# Substitutions in a nanobody against a bacterial PilT domain protein

The surface covered by the nanobody on its target, a bacterial PilT domain protein, was made up of several helices and their adjoining loops. It presented aromatic and aliphatic side chains, scattered charges and stretches of exposed backbone.

Target sequence: MKLLLDTHVLIWVFDGSADLATTAKEVIADGRNEVFVSAVTAWEIAIKRSLGKLELRGDYQRGLTLYRFTPLAISTEHALATETLPPHHADPFDRLLIAQATLEGLTIISRDARFADYGVELIKA

Starting nanobody sequence: QLQLVESGGGLVQAGGSMRLSCAASRNIADDPMGWHRQAPGKQRELVAKIGLLRINYADSVKGRFTISRDNTKNTVYLQMNSLKVEDTAVYYCAATDPLSLRTYWGQGTQVTVSS

Computed backbone of the complex, before any changes:
Amino acid sequence: MKLLLDTHVLIWVFDGSADLATTAKEVIADGRNEVFVSAVTAWEIAIKRSLGKLELRGDYQRGLTLYRFTPLAISTEHALATETLPPHHADPFDRLLIAQATLEGLTIISRDARFADYGVELIKA
Amino acid sequence: QLQLVESGGGLVQAGGSMRLSCAASRNIADDPMGWHRQAPGKQRELVAKIGLLRINYADSVKGRFTISRDNTKNTVYLQMNSLKVEDTAVYYCAATDPLSLRTYWGQGTQVTVSS
């Protein structure tokens, strides 16, 4: 499978959180799956850190390499596709993840059940 | 396979200090590491955690406890200061393997704080 983590799931993985569901841990850890992390997540983290709303230390890029996560760039097509999404989410970061998952054929891993309302495949975190 | 061995527990007077150690059977420089505790009749709770990007503490121990790591010894520490009777528990070391995302636990070490 080709998986796309949302921002909260990535932070939980980097934290080693016990709150991450066993099912999600199993699919993320399965070497047959490709796990993508969007540049949207890096951007959201950078914004929150600059505003003092998220205290993260350490090397984000090294974290992606350590967990064998593949960075996913944002294209113009991804960005423009958000315009036509139904208004289930107000969060522009989540809307861009949904557009990327739709266009790239990715399964989202998230605790937010509302991602399924867009017709994307969802594995609950 | 990751093995974790806690040491340093015992009996201590309230207001005192104690340092717990957790020795790992392999290099843990990149593993999320943590300490949990379980008091009699209570559920196991997080005390402190070193993740890849951040350190977290339970509110009940902030300012009193410090988690640290010595990668040259493959060891994680919990420095516990200003101990309270409420800190009495079995303390468990935990590690999360980045490749499997499985959590490995030590056997635990008893900490008893007397008034």

Residues were numbered sequentially along each chain, without an antibody numbering scheme. In the starting complex, the binder's CDR1 met target D15, G16, R62 and L66. CDR2 lay between target F14 and D15 and the loop around L56, while CDR3 reached target G16, K25, I28, L66 and Y67.

Each design was made from the current lead, initially the starting nanobody, and compared with it. All structures and outcomes were model predictions, and none was tested experimentally.

## 1. L52→H

L52→H in CDR2 was predicted to be neutral and was not kept. Histidine preserved the leucine's backbone hydrogen bond and packing with target F14, and exchanged a contact with target G63 for a backbone hydrogen bond to G58. Binder R54 also gained contact with target L54. These gains and losses may have offset one another.

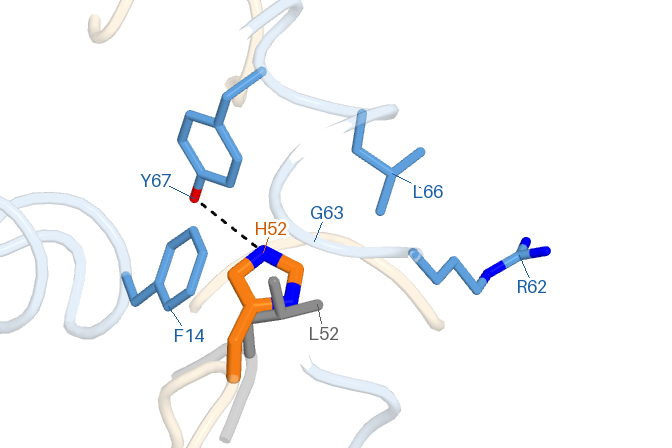
L52→H near target F14, G63 and L66, with the old side chain in gray, the new one in orange and target residues in blue. In every panel, a dashed line is a polar contact in that particular model; the text counts only contacts that most of the models share.

## 2. R54→W

R54→W in CDR2 underperformed in silico and was discarded. Arginine had formed a salt bridge with target D15 and rested against L56. Tryptophan replaced the salt bridge with a hydrogen bond and spread onto target I11, L54 and E55. The broader contact did not help, possibly because a rigid, bulky ring was awkward to accommodate beside the aspartate.

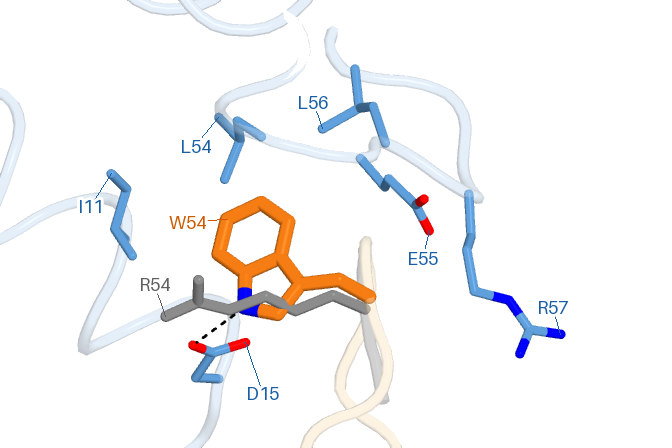
R54→W among target I11, D15, L54, E55 and L56.

## 3. N56→Y

With N56→Y in CDR2, predicted affinity was about the same, and the current lead stayed in place. Asparagine had only grazed target D15, and tyrosine found no lasting contact, which suggested a peripheral position. Nearby, binder L53 gained a backbone hydrogen bond to target D15 and binder R54 met target L54, without evident benefit.

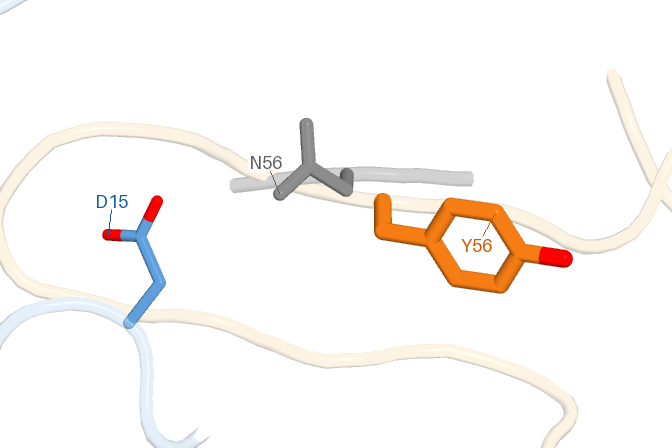
N56→Y shown with target D15.

## 4. G51→R

G51→R in CDR2 was predicted to be strongly deleterious and was dropped. Glycine had sat at the edge of contact with target F14 and D15, whereas the arginine design could not be placed reliably on the target. A long, charged side chain may have crowded this spot or altered the shape of the loop.

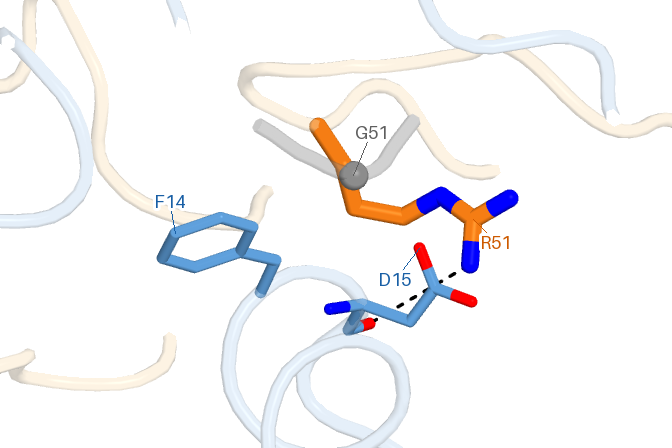
G51→R beside target F14 and D15.

## 5. L101→A

L101→A in CDR3 came out far behind in the prediction, so leucine stayed. It had nestled against target K25, I28 and Y67, and with alanine no dependable binding arrangement emerged. A methyl group was probably too short to cover this largely nonpolar patch, implying that the leucine helped anchor CDR3.

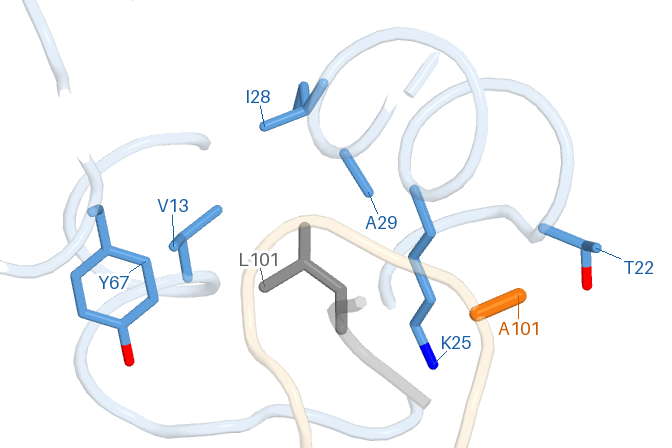
L101→A overlaid on the earlier design's pose, near target K25, I28 and Y67.

## 6. P32→N + R54→S

P32→N + R54→S gave weaker predicted binding, and neither substitution was retained. In CDR1, asparagine kept the proline's contacts with target D15 and G16, adding hydrogen bonds to Y67 and the backbone of V13 and F14. Serine hydrogen-bonded to target D15 but lacked the arginine's salt bridge and packing. New hydrogen bonds do not always repay the cost of removing water from polar groups, although the loss could not be assigned to either substitution.

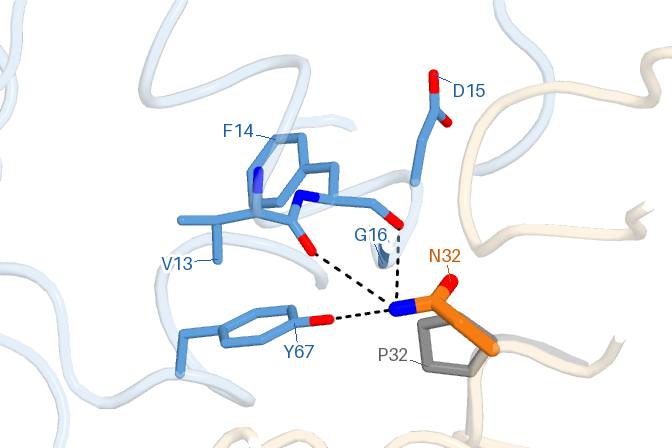
P32→N with target V13, F14, D15, G16 and Y67.

## 7. R54→K

R54→K came out level with the current lead in the prediction and was not adopted. Lysine still touched target D15, but the salt bridge and the contact with target L56 disappeared. Binder L53 gained a backbone hydrogen bond to target D15. The arginine's salt bridge therefore appeared dispensable.

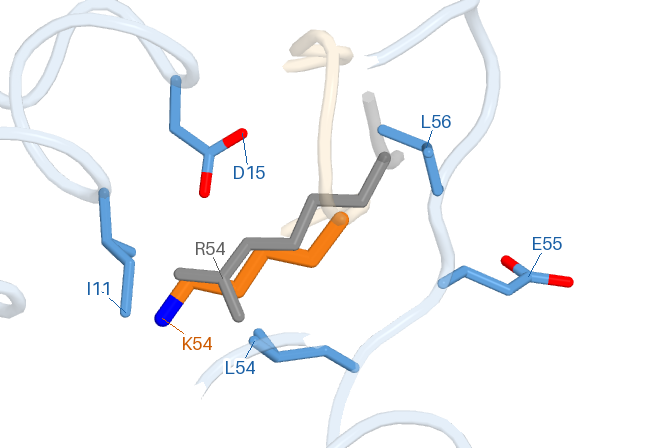
R54→K near target D15, E55 and L56.

## 8. L52→M + P98→W

For L52→M + P98→W, predicted affinity was lower, and the design was set aside. Methionine reproduced the leucine's contacts with target F14 and G63, while tryptophan in CDR3 lay against target L66 and Y67 as proline had. Elsewhere, binder T96 gained a hydrogen bond to the backbone of target G16, and binder R54 reached target L54. The contacts neither explained the decline nor showed which substitution caused it.

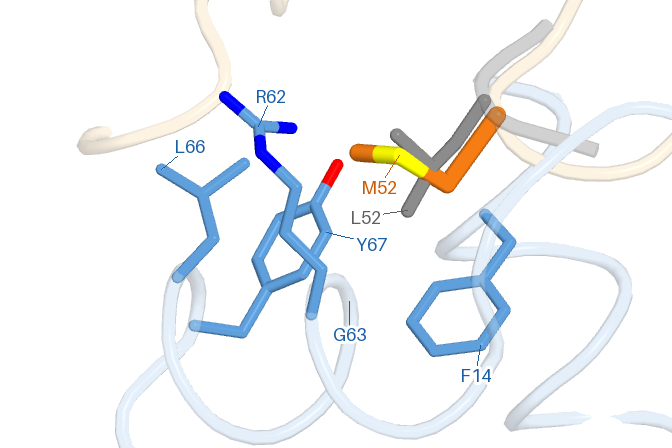
L52→M beside target F14, G63 and L66.

## 9. L101→W

L101→W underperformed by a wide margin in silico and was rejected. Tryptophan retained the contacts with target K25, I28 and Y67 and extended to V13, L20 and A29. Touching more of the target evidently did not amount to fitting it better. The patch may have suited the branched shape of leucine more than a large, flat ring.

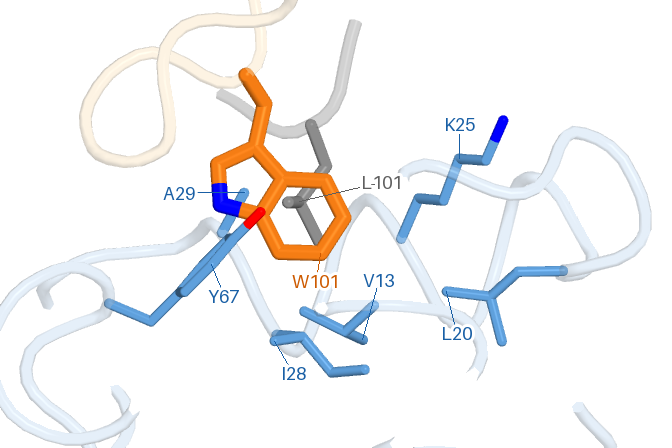
L101→W among target V13, L20, K25, I28, A29 and Y67.

## 10. L101→Y

With L101→Y, predicted binding was much weaker, and the starting nanobody remained the current lead. Tyrosine contacted target V13 and Y67 but gave up K25 and I28. Together with the alanine and tryptophan designs, this pointed to a site that was selective for both size and shape.

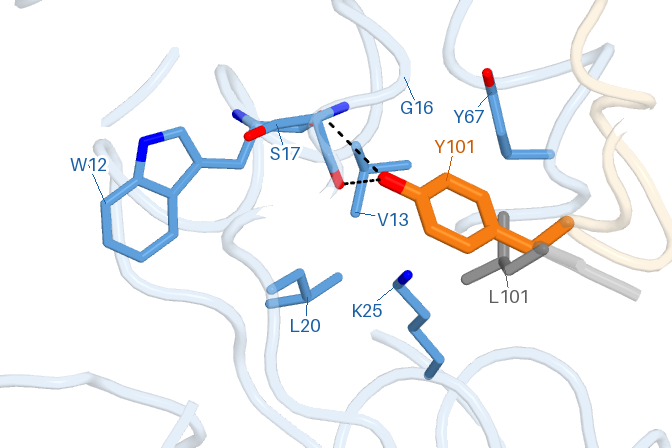
L101→Y near target V13, K25 and Y67.

## 11. L99→P

L99→P in CDR3 came out ahead in the prediction and became the current lead. Leucine had only skimmed target A29, L66 and R68, and proline likewise made just faint contact with A29 and L66. The gains appeared in CDR2, where binder L52 reached target L56, and binder L53 added a contact with target I45 and a backbone hydrogen bond to D15. Proline restricts the backbone, so it may have steadied CDR3 and adjusted how the whole binder sat.

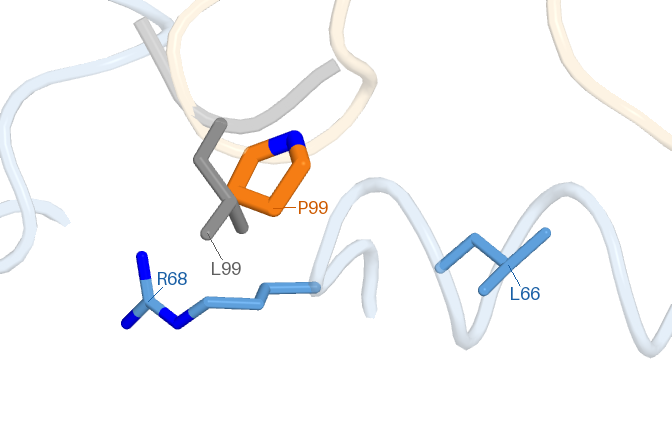
L99→P beside target L66 and R68.

## 12. G51→A + L53→Y

G51→A + L53→Y had much lower predicted affinity and was discarded. Alanine pressed against target D15. Tyrosine kept the contacts with target F14 and L56 but lost those with I11 and I45, along with backbone hydrogen bonds to D15 and E55. Binder K49 and L52 also lost hydrogen bonds to target G16 and F14, respectively. CDR2 seemed to have shifted, and either substitution could have been responsible.

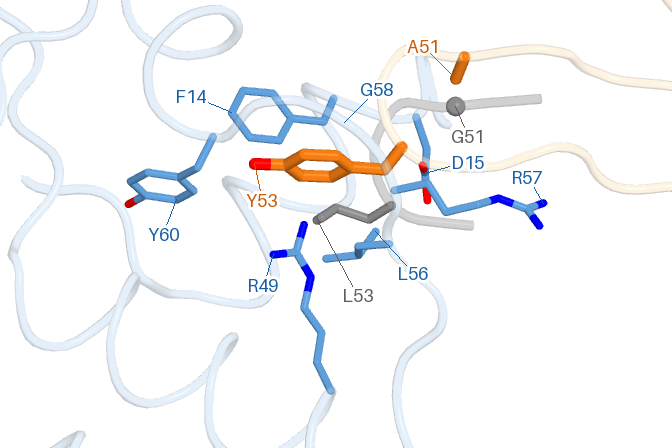
G51→A + L53→Y with target F14, D15, L56 and R57.

## 13. L53→F

L53→F outperformed the current lead in silico and was carried forward with L99→P. Phenylalanine kept the contacts with target I11, F14 and L56 and the backbone hydrogen bond to D15. It touched target Y60 in place of I45, and its backbone paired with target R57 instead of E55. Binder P99 also settled against target R68, while binder R54 left target L54. A nonpolar aromatic ring plausibly filled the hydrophobic recess better than leucine.

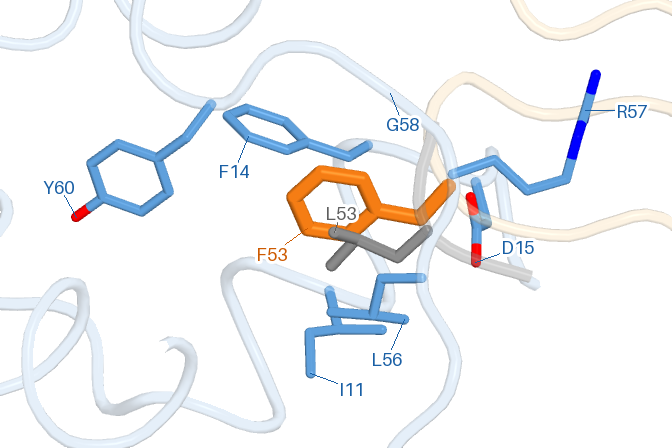
L53→F among target I11, F14, L56 and Y60.

## 14. P98→Y

P98→Y was predicted to be highly deleterious, and proline was retained. Both residues lay against target L66 and Y67, so the contacts did not account for the difference. Proline's compact ring may have maintained a CDR3 conformation that tyrosine could not, an interpretation consistent with the earlier design containing P98→W.

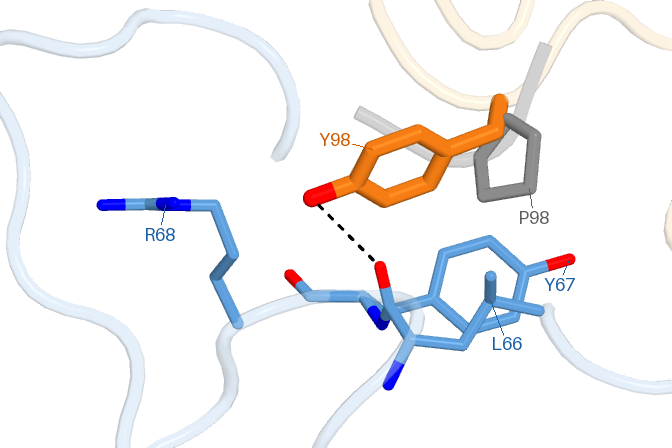
P98→Y next to target L66, Y67 and R68.

## 15. F53→L + P99→G

F53→L + P99→G came out behind in the prediction and was not kept. Leucine lost the ring's contacts with target I11 and Y60, and binder positions 52 to 54 lost their backbone hydrogen bonds to target D15. Glycine gave up target R68, and binder L101 no longer reached target A29. Undoing the favorable L53→F probably contributed, but any cost of glycine's flexibility could not be separated from it.

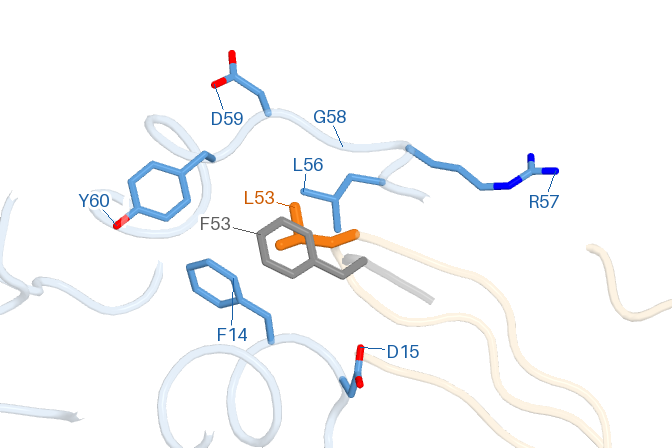
F53→L near target F14, L56, G58 and Y60.

## 16. F53→H + P98→I

For F53→H + P98→I, predicted binding was far weaker, leaving the current lead unchanged. Histidine hydrogen-bonded to the backbone of target D59 but lost I11 and Y60, and the CDR2 backbone again let go of target D15. Isoleucine kept the proline's contacts with target L66 and Y67. A polar ring in a hydrophobic recess and a less constrained CDR3 were both plausible causes.

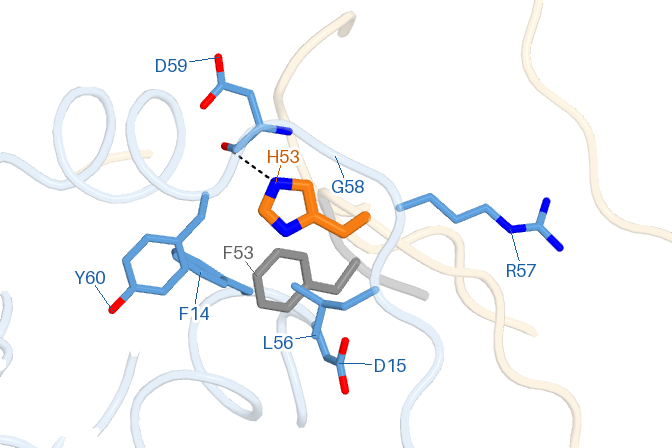
F53→H with target F14, L56, D59 and Y60.

## 17. R54→G

R54→G was predicted to be neutral and was not taken forward. Removing the side chain eliminated the salt bridge to target D15 and the packing against D15 and L56, yet the backbone hydrogen bond to D15 survived. In this lead, the main chain at binder position 54 appeared to matter more than its charge.

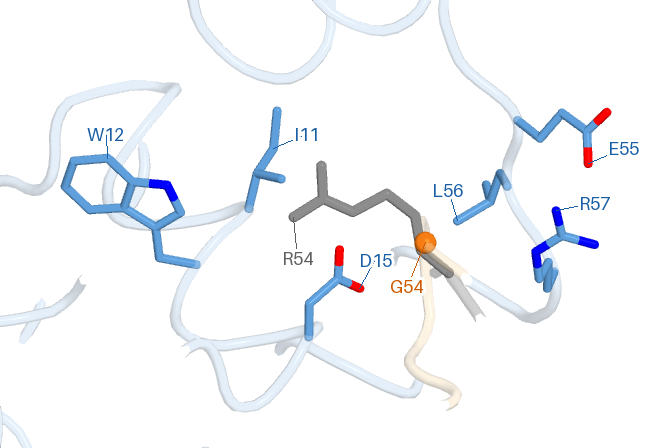
R54→G beside target D15, E55 and L56.

## 18. D31→Y + R54→T

D31→Y + R54→T was predicted to be beneficial, and the design became the current lead. In CDR1, tyrosine only brushed target L66, as aspartate had. Threonine kept the backbone hydrogen bond and packing with target D15, replaced the salt bridge with a side-chain hydrogen bond, and lost target L56. A compact hydroxyl-bearing residue may have suited target D15, but neither substitution was tried alone, so the gain belonged to the pair.

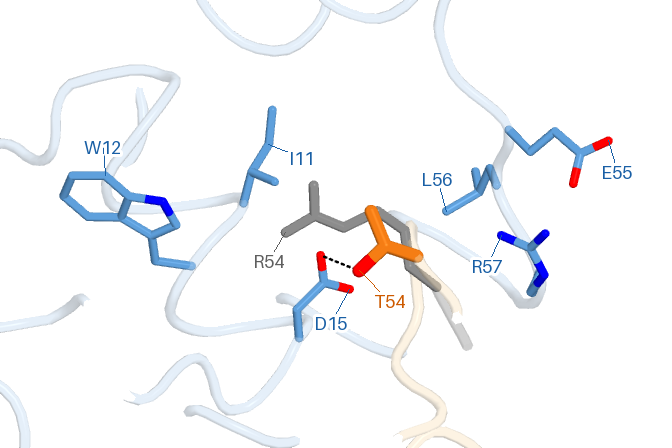
R54→T near target I11, D15 and L56.

## 19. P32→S + I55→W

P32→S + I55→W underperformed severely in silico and was discarded. Proline had rested on target D15 and G16, whereas serine scarcely reached D15. In CDR2, tryptophan kept little of the isoleucine's contact with target R57. Binder K49 and L52 lost hydrogen bonds to the backbone of target G16 and R57, respectively, although binder F53 gained one to R57. Both substituted sites appeared to loosen, and their separate effects remained unresolved.

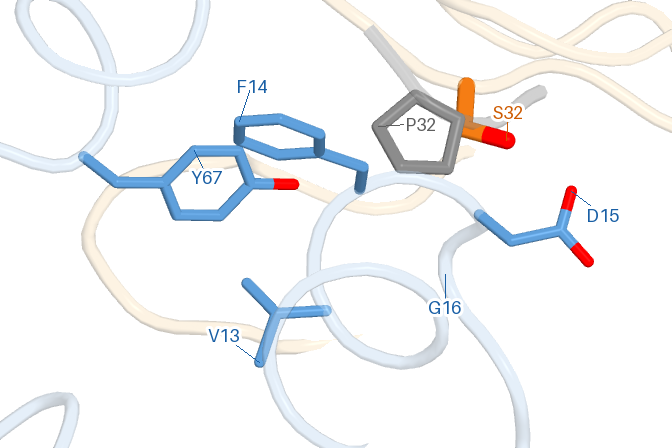
P32→S beside target F14, D15 and G16.

## The resulting nanobody

The best design overall was design 18, which carried D31→Y + L53→F + R54→T + L99→P. Its predicted affinity was much higher than that of the starting nanobody, and its interface was modelled with confidence.

Final sequence: QLQLVESGGGLVQAGGSMRLSCAASRNIADYPMGWHRQAPGKQRELVAKIGLFTINYADSVKGRFTISRDNTKNTVYLQMNSLKVEDTAVYYCAATDPPSLRTYWGQGTQVTVSS

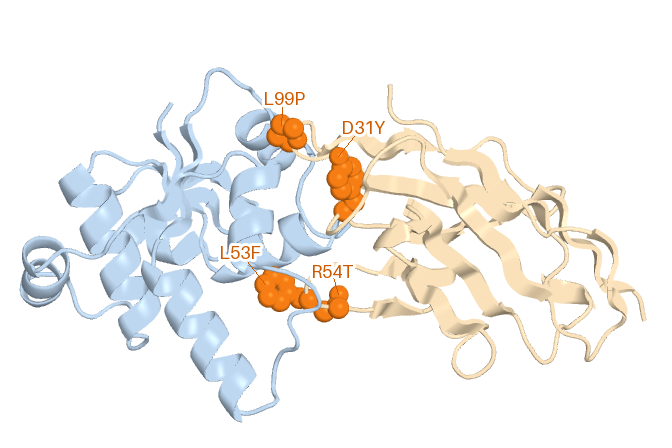
The whole final complex, with the target in pale blue, the binder in pale orange and the side chains that differ from the start as orange spheres.

## What the predictions favored against this target

In CDR2, the predictions favored a backbone able to hydrogen-bond with target F14, D15 and R57, supported by nonpolar side chains. Phenylalanine was preferred at binder position 53, where it finally lay among target I11, F14, I45, L54 and L56. Binder L52 covered target F14, though histidine was tolerated there, and binder I55 rested on target R57. Binder position 54 needed no positive charge, and threonine did best when accompanied by binder Y31.

In CDR3, the favored arrangement was leucine at position 101 against target K25, I28, A29 and Y67, with prolines at 98 and 99 beside target L66 to R68. CDR1 retained P32 against target D15 and G16, as well as a salt bridge from binder D30, which was never varied, to target R62.

The clearest binder substitutions to avoid were arginine at 51, tryptophan at 54, tyrosine at 98, and alanine or a large aromatic at 101. Polar replacements at 32 and 53, alanine at 51 and tryptophan at 55 were also suspect, but appeared only in paired designs. Overall, the predictions favored closely fitting nonpolar side chains and preserved backbone hydrogen bonds over bulk that merely touched more of the target.